A binder for this site on the Sphingobacterium regulatory protein LuxR faced a mixed chemical problem. The largely helical surface offered methionines, prolines and other nonpolar groups to bury, but acidic and basic side chains lay among them, and covering a charge without supplying a partner is costly.

Target sequence: MSHFKIVNQRIPAGIEGKGYEFFYSEKDQVIKCTHMGRTIVWDDVPEEGLEIIYEDMAKHPDVVMHIKDWNIHDPREMAKQYIFCRFGDFDGDPDIDENGKVGYAEYFDCGLRGVCKYEGKICTTIKLENGELTKRELEVLKLVAKGKLNKEIADELEIVEHTVNSHIQNIQQKGNFFRKLEMIVFAKDRNLV

Starting design, a 63-residue minibinder: SLEELLIKYKRDLFFWKMMYKVYQLYPGSSEEEIEEAKKKAEFYREIVEELEKLVEEERKRNQ

In silico complex, binder last:
Amino acid sequence: MSHFKIVNQRIPAGIEGKGYEFFYSEKDQVIKCTHMGRTIVWDDVPEEGLEIIYEDMAKHPDVVMHIKDWNIHDPREMAKQYIFCRFGDFDGDPDIDENGKVGYAEYFDCGLRGVCKYEGKICTTIKLENGELTKRELEVLKLVAKGKLNKEIADELEIVEHTVNSHIQNIQQKGNFFRKLEMIVFAKDRNLV
Amino acid sequence: SLEELLIKYKRDLFFWKMMYKVYQLYPGSSEEEIEEAKKKAEFYREIVEELEKLVEEERKRNQ
Repeated sequence: MSHFKIVNQRIPAGIEGKGYEFFYSEKDQVIKCTHMGRTIVWDDVPEEGLEIIYEDMAKHPDVVMHIKDWNIHDPREMAKQYIFCRFGDFDGDPDIDENGKVGYAEYFDCGLRGVCKYEGKICTTIKLENGELTKRELEVLKLVAKGKLNKEIADELEIVEHTVNSHIQNIQQKGNFFRKLEMIVFAKDRNLV
Repeated sequence: SLEELLIKYKRDLFFWKMMYKVYQLYPGSSEEEIEEAKKKAEFYREIVEELEKLVEEERKRNQ
């Protein structure tokens, strides 16, 4: 008999403490941040937060140089792009904790997956046990998880059904998915659909 | 104000410290890029240090 059951609740870290959690607001089309019990916009991030971001950027020189190659040279815009690509998803864990430690980059579907020159170079990709999903494979996975038939997928992506089957086989191999249901569960668990 | 100037120059300092480390670590960086970032970081460091002294002096006068 259990004397007591603890129910864990996820609370946005930036609301309760001195940490920062960044996210992209689709409604407002802007990067926002929870910090010190408030939600603020990117332009209001204090200089202490920017210092922490720049220090994290210094640990990833190839990421910074890709942002420069993208012709983003303004210091605040470089930091903004860095944060957007790496921490734009709201997941309840702080991106910068109360001690100033920056977490690991997060998957975030900014709407440019599959077409961005810098996909996987600035942002993170969907990494599976045996590889990373390509743009086309991710498109197929999303449609499978929405319940589309292979013929419907082929028509929507303007490819032949044989090519859809090849993408499904590649996804299955990369993720060690033996059944279609496992692909669907994975996609829903990752909020891809 | 002195505090606003301090904030402005701290932002420049933080950025150029980051760029100096980035250029040092990135295999395609030229010697000119590394030296420029180093000089800019040192320039802003000196300004920030002087502004910190002035801000502290102003606080003491106002206490």

The binder met the target with its first helix and the loop just after it. Each step changed the running best, which at first was the starting design. All structures and binding effects here were computed, and confirming them would take experiments.

## Step 1: R11Q and V22L

Binder R11 lay near the like-charged target R76, while binder V22 nestled against target P61, V64 and M65. Changing them to glutamine and leucine was predicted to destabilize the complex greatly. No reliable binding arrangement emerged. Leucine may have crowded the space that valine filled, but the two changes could not be separated.

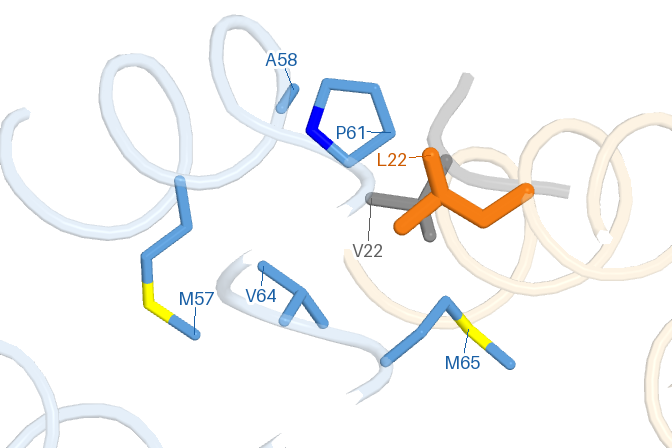
V22L beside target P61, V64 and M65, with the old side chain gray, the new one orange and target residues blue. Here and below, any dashes link polar atoms that lie close in one sampled model; the text counts only contacts that most of the models share.

## Step 2: F14R and F15R

Arginines replaced binder F14, which touched target E51 and Y54, and binder F15, which touched target Y54, P75 and M78. The variant came out far behind in the prediction and could not be placed with confidence. Trading both rings for flexible, charged chains probably removed much of the nonpolar cover around target Y54.

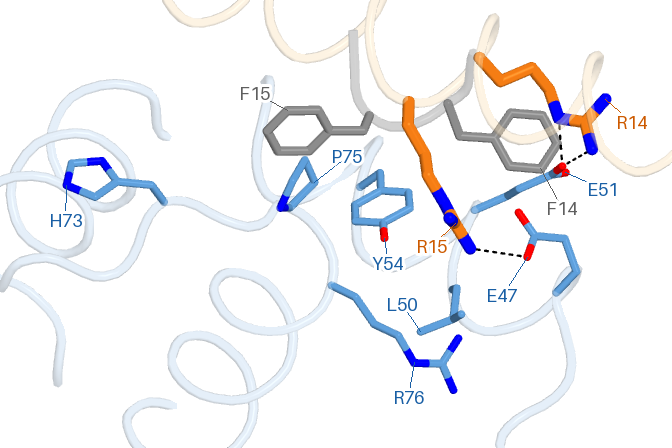
F14R and F15R with target E51, Y54, P75 and R76.

## Step 3: V22Y and Y26R

Binder V22 and the loop residue Y26 shared target P61 and M65, with Y26 also reaching target D62. Tyrosine at 22 and arginine at 26 were predicted to destabilize the complex severely. The binder's position became uncertain. An oversized ring at 22 or the loss of a flat surface at 26 could each have been responsible.

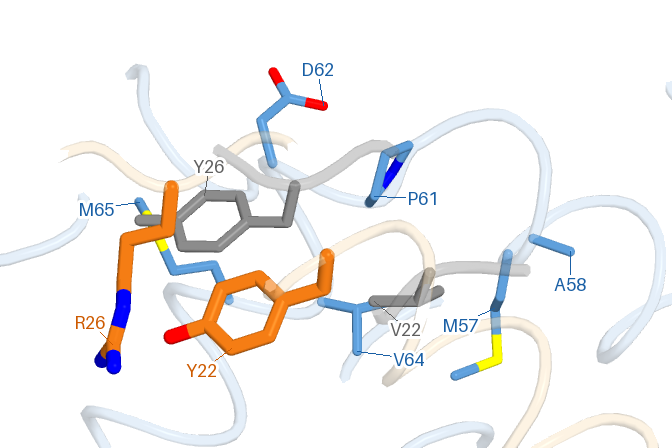
V22Y and Y26R with target P61, D62, V64 and M65.

## Step 4: K17R

Binder K17, on the first helix, had no lasting contact with the target. With arginine there, the design came out ahead in the prediction and became the running best. R17 formed a salt bridge with target E51. Since the charge was unchanged, the gain likely reflected arginine's longer reach and its broad guanidinium group, which pairs well with a carboxylate.

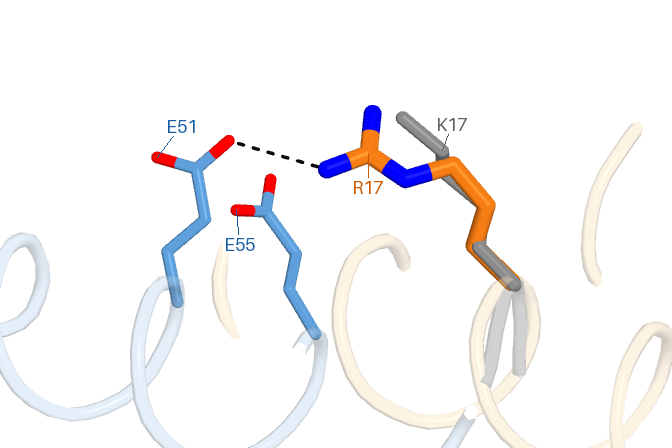
K17R with target E51 and E55.

## Step 5: V22G and L25F

Glycine removed the binder V22 side chain from target P61, V64 and M65, while phenylalanine replaced binder L25, another neighbour of P61. The prediction put this pair far behind. The binder shifted: G22 only grazed target A58 and P61, F25 found no steady partner, and binder F15 left target Y54. Binder R11 gained a salt bridge to target D74, apparently too little to repay the lost nonpolar contact.

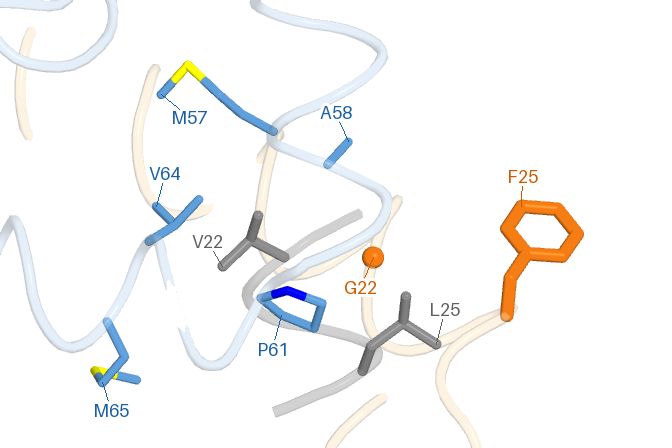
V22G and L25F with target A58, P61, V64 and M65.

## Step 6: F14R

Binder F14, lying against target E51 and Y54, was changed to arginine on its own. This was predicted to destabilize the complex. R14 formed salt bridges with target E47 and E51, and binder R11 also paired with E47, but position 14 lost target Y54 and binder R17 lost its bridge. Exposed ion pairs must compete with water, so they were probably worth less than the ring they replaced.

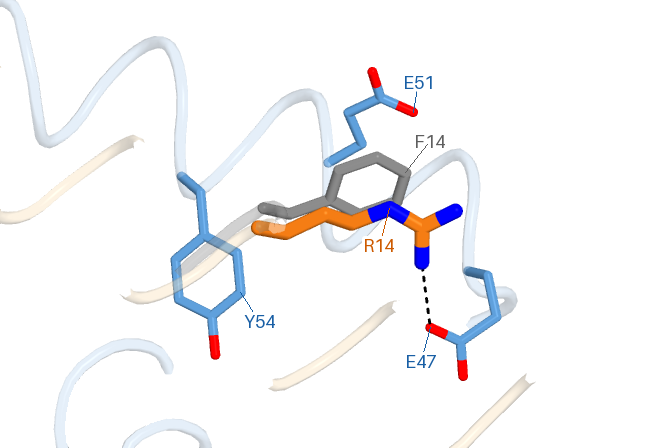
F14R with target E47, E51 and Y54.

## Step 7: I7K and F14W

Binder I7, touching target E47, became lysine, and binder F14, touching target E51 and Y54, became tryptophan. Together they were predicted to stabilize the complex, and both joined K17R in the running best.

K7 stayed against target E47, and W14 spanned E47 and E51. Binder R11 gained a salt bridge to E47, although binder R17 lost its bridge in this structure. A broader ring and extra positive charge near the glutamates were both plausible benefits, but neither was tested alone.

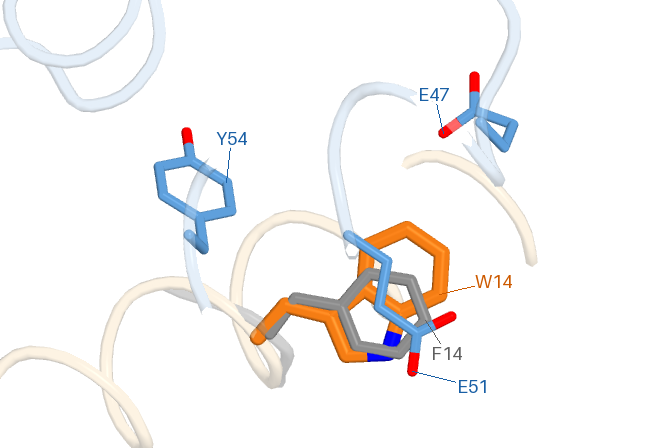
F14W with target E47, E51 and Y54.

## Step 8: K21L

Binder K21 rested against target A58 and was changed to leucine. The design came out far behind in the prediction. L21 still touched A58, while farther along the helix binder R11 lost target L50 and binder W14 lost target E47. Branched leucine may have altered how the helix sat, but the local contacts did not explain so large an effect.

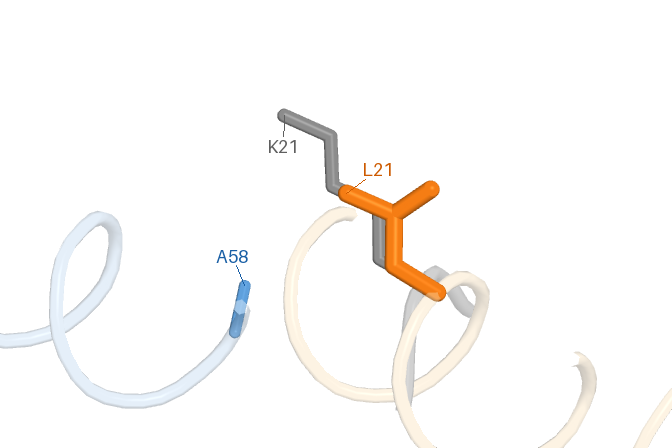
K21L with target A58.

## Step 9: R11M and Y23F

Binder R11 now bridged to target E47 and touched L50, still near R76, while binder Y23 lay against target M65 and K68. Methionine at 11 with phenylalanine at 23 came out behind in the prediction. M11 met target Y54 and R76, and F23 kept the tyrosine's partners. The cost could have come from the missing salt bridge, the missing hydroxyl or both.

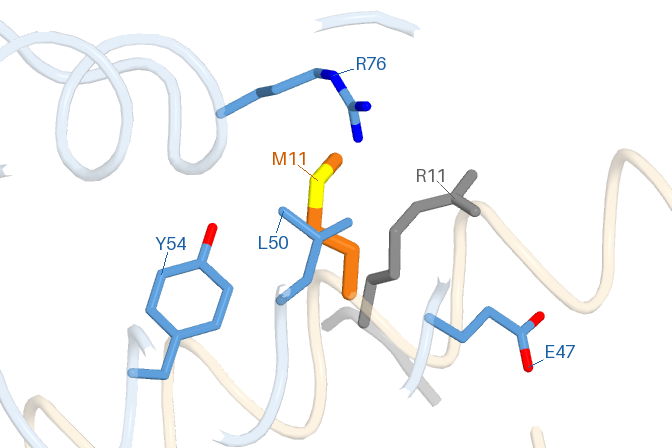
R11M with target E47, L50, Y54 and R76.

## Step 10: W14H

Histidine replaced binder W14, which covered target E47 and E51. A large destabilization of the complex was predicted. H14 touched E51 and hydrogen-bonded to it, but binder K7 lost target E47 and binder R11 lost target L50. As in step 6, a new polar interaction seemed a poor substitute for a broad hydrophobic ring.

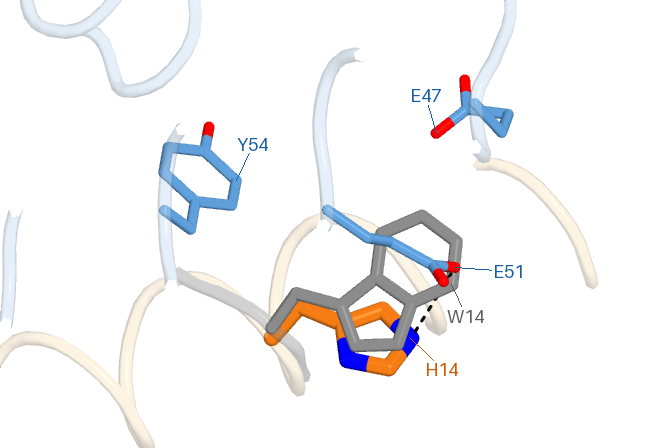
W14H with target E47, E51 and Y54.

## Step 11: R11V and F15H

Valine replaced binder R11, next to target E47, L50 and R76, and histidine replaced binder F15, against target Y54, P75 and M78. The pair came out ahead in the prediction, and both changes entered the running best.

V11 touched target Y54, while H15 retained the phenylalanine's partners. Binder K10 took over the salt bridge to target E47, and binder W14 reached target L50. Removing a positive charge near target R76 while keeping E47 paired may have helped, though the histidine's share remained unknown.

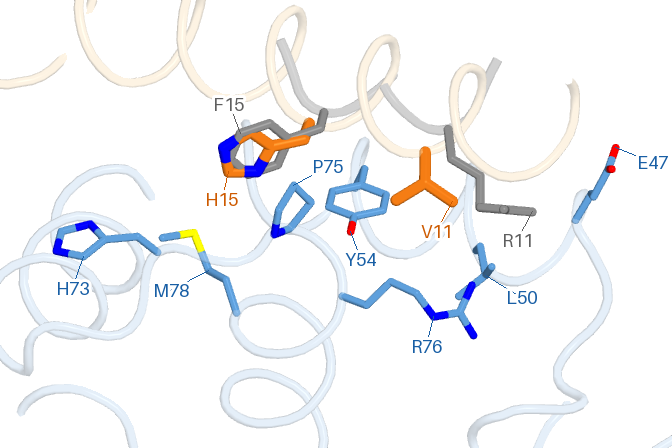
R11V and F15H with target E47, Y54, P75, R76 and M78.

## Step 12: M19R and Y23F

In the running best, binder M19 touched target V64 and binder Y23 touched target M65. Changing them to arginine and phenylalanine was predicted to destabilize the complex strongly, leaving no dependable model of the contacts. Phenylalanine had preserved the contacts at 23 in step 9, so a charge beside nonpolar V64 was the likelier cause, though an unproven one.

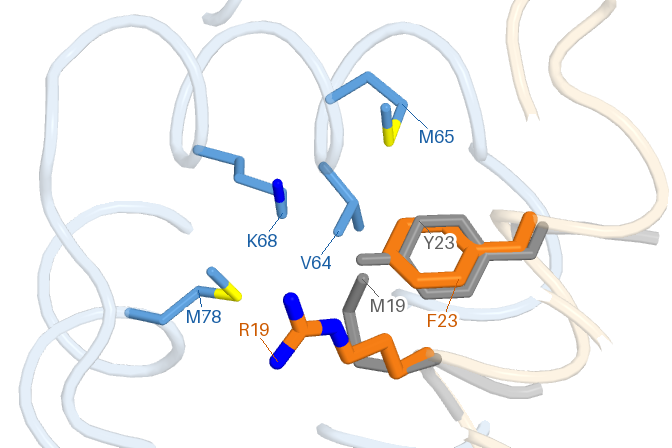
M19R and Y23F laid onto the earlier design's pose, with target V64, M65 and K68.

## Step 13: K7N and V11N

Asparagines replaced binder K7, beside target E47, and binder V11, beside target Y54. In the prediction, the variant fell far behind. N7 still touched E47, and N11 hydrogen-bonded to Y54 and contacted target R76, but binder K10 lost its salt bridge. Weaker charge pairing and the cost of taking an amide out of water may both have contributed.

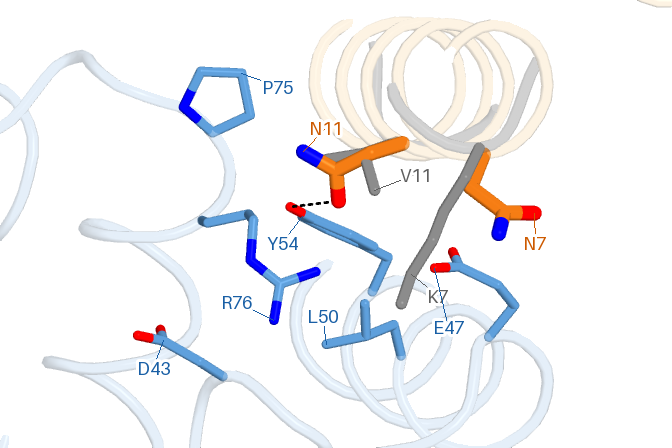
K7N and V11N with target E47, Y54 and R76.

## Step 14: V11Y and Y23Q

Binder V11, against target Y54, became tyrosine, and binder Y23, against target M65, became glutamine. These changes were predicted to destabilize the complex greatly, and where the binder sat was left unresolved. Crowding at 11 and the loss of aromatic cover over M65 were both possible reasons.

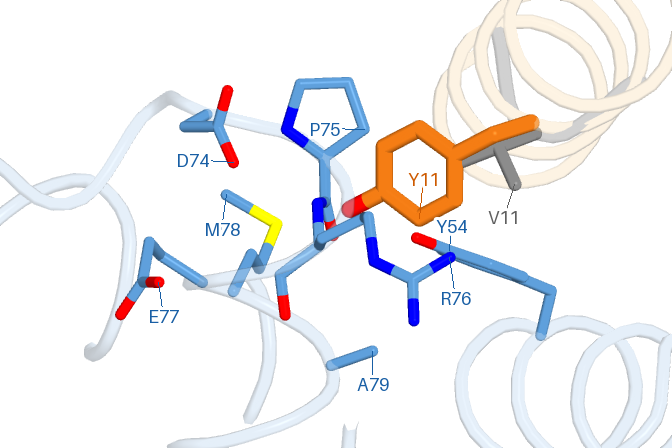
V11Y laid onto the earlier design's pose, with target Y54, P75, R76 and M78.

## Step 15: D12L and V22H

Leucine replaced binder D12, which only brushed target P75, and histidine replaced binder V22 amid target P61, V64 and M65. The design came out far behind in the prediction, with no trustworthy placement. A polar ring plausibly fitted this nonpolar patch badly, although the change at 12 could not be excluded.

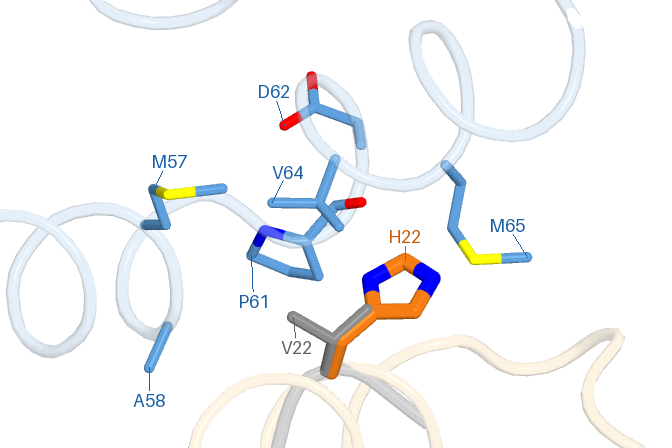
V22H laid onto the earlier design's pose, with target P61, V64 and M65.

## Step 16: D12L and K21T

Binder D12, at the fringe of target P75, again became leucine, while binder K21, against target A58, became threonine. The prediction was essentially level, and the running best was retained. Both new residues kept the old contacts. Unless the two effects cancelled, this pointed to V22H as the trouble in step 15 and suggested that lost charge alone did not explain step 8.

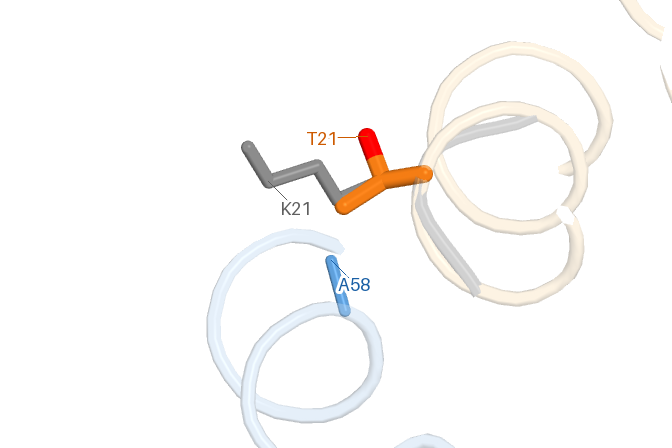
K21T with target A58.

## Step 17: V11R and K21T

Binder V11, touching target Y54, returned to arginine, and binder K21, touching target A58, became threonine. The combination was predicted to destabilize the complex. T21 stayed on A58, and R11 regained target L50 and the E47 salt bridge but again approached target R76. Binder K10 lost its bridge, and binder H15 lost target M78. Since K21T had seemed tolerated, the arginine was the more likely liability.

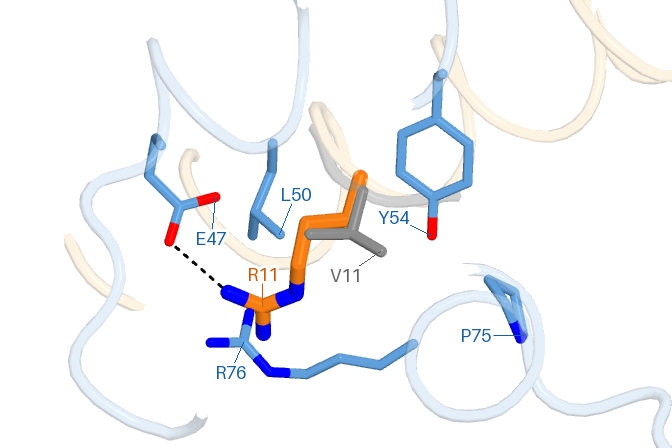
V11R with target E47, L50, Y54 and R76.

## The final design and what the target favored

The overall best was the design from step 11, carrying I7K, R11V, F14W, F15H and K17R. It came out far ahead of the start in the prediction, with a confidently modelled interface in which binder R17 again bridged to target E51.

Final sequence: SLEELLKKYKVDLWHWRMMYKVYQLYPGSSEEEIEEAKKKAEFYREIVEELEKLVEEERKRNQ

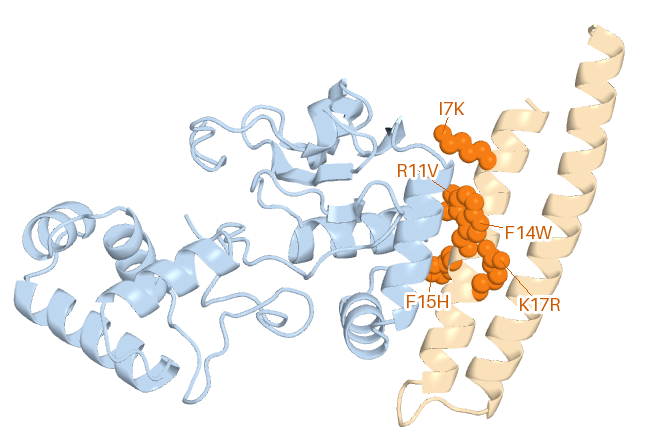
The whole final complex, with the target pale blue, the binder pale orange and side chains that differ from the start as orange spheres.

The predictions favored a largely nonpolar helical face with positive charges at its edge. Around target Y54, that meant a large aromatic at binder position 14, where tryptophan also covered target E47, L50 and E51, together with a compact valine at 11 and a ring at 15. At the edge, binder K7 and K10 met target E47, and arginine did better than lysine at 17, opposite target E51.

Binder M18, never varied, continued the nonpolar face toward target P61, V64 and M65, a patch covered by binder M19, V22, Y23, L25 and Y26. Valine appeared to suit position 22, since every replacement came out far behind in the prediction, though always alongside another change.

The predictions disfavored leucine at binder position 21, arginine or histidine at 14, and the combinations that put charged or polar side chains at 19, 22, 23 or 26. Above all, they favored adding salt bridges beside the hydrophobic contacts while leaving those contacts intact.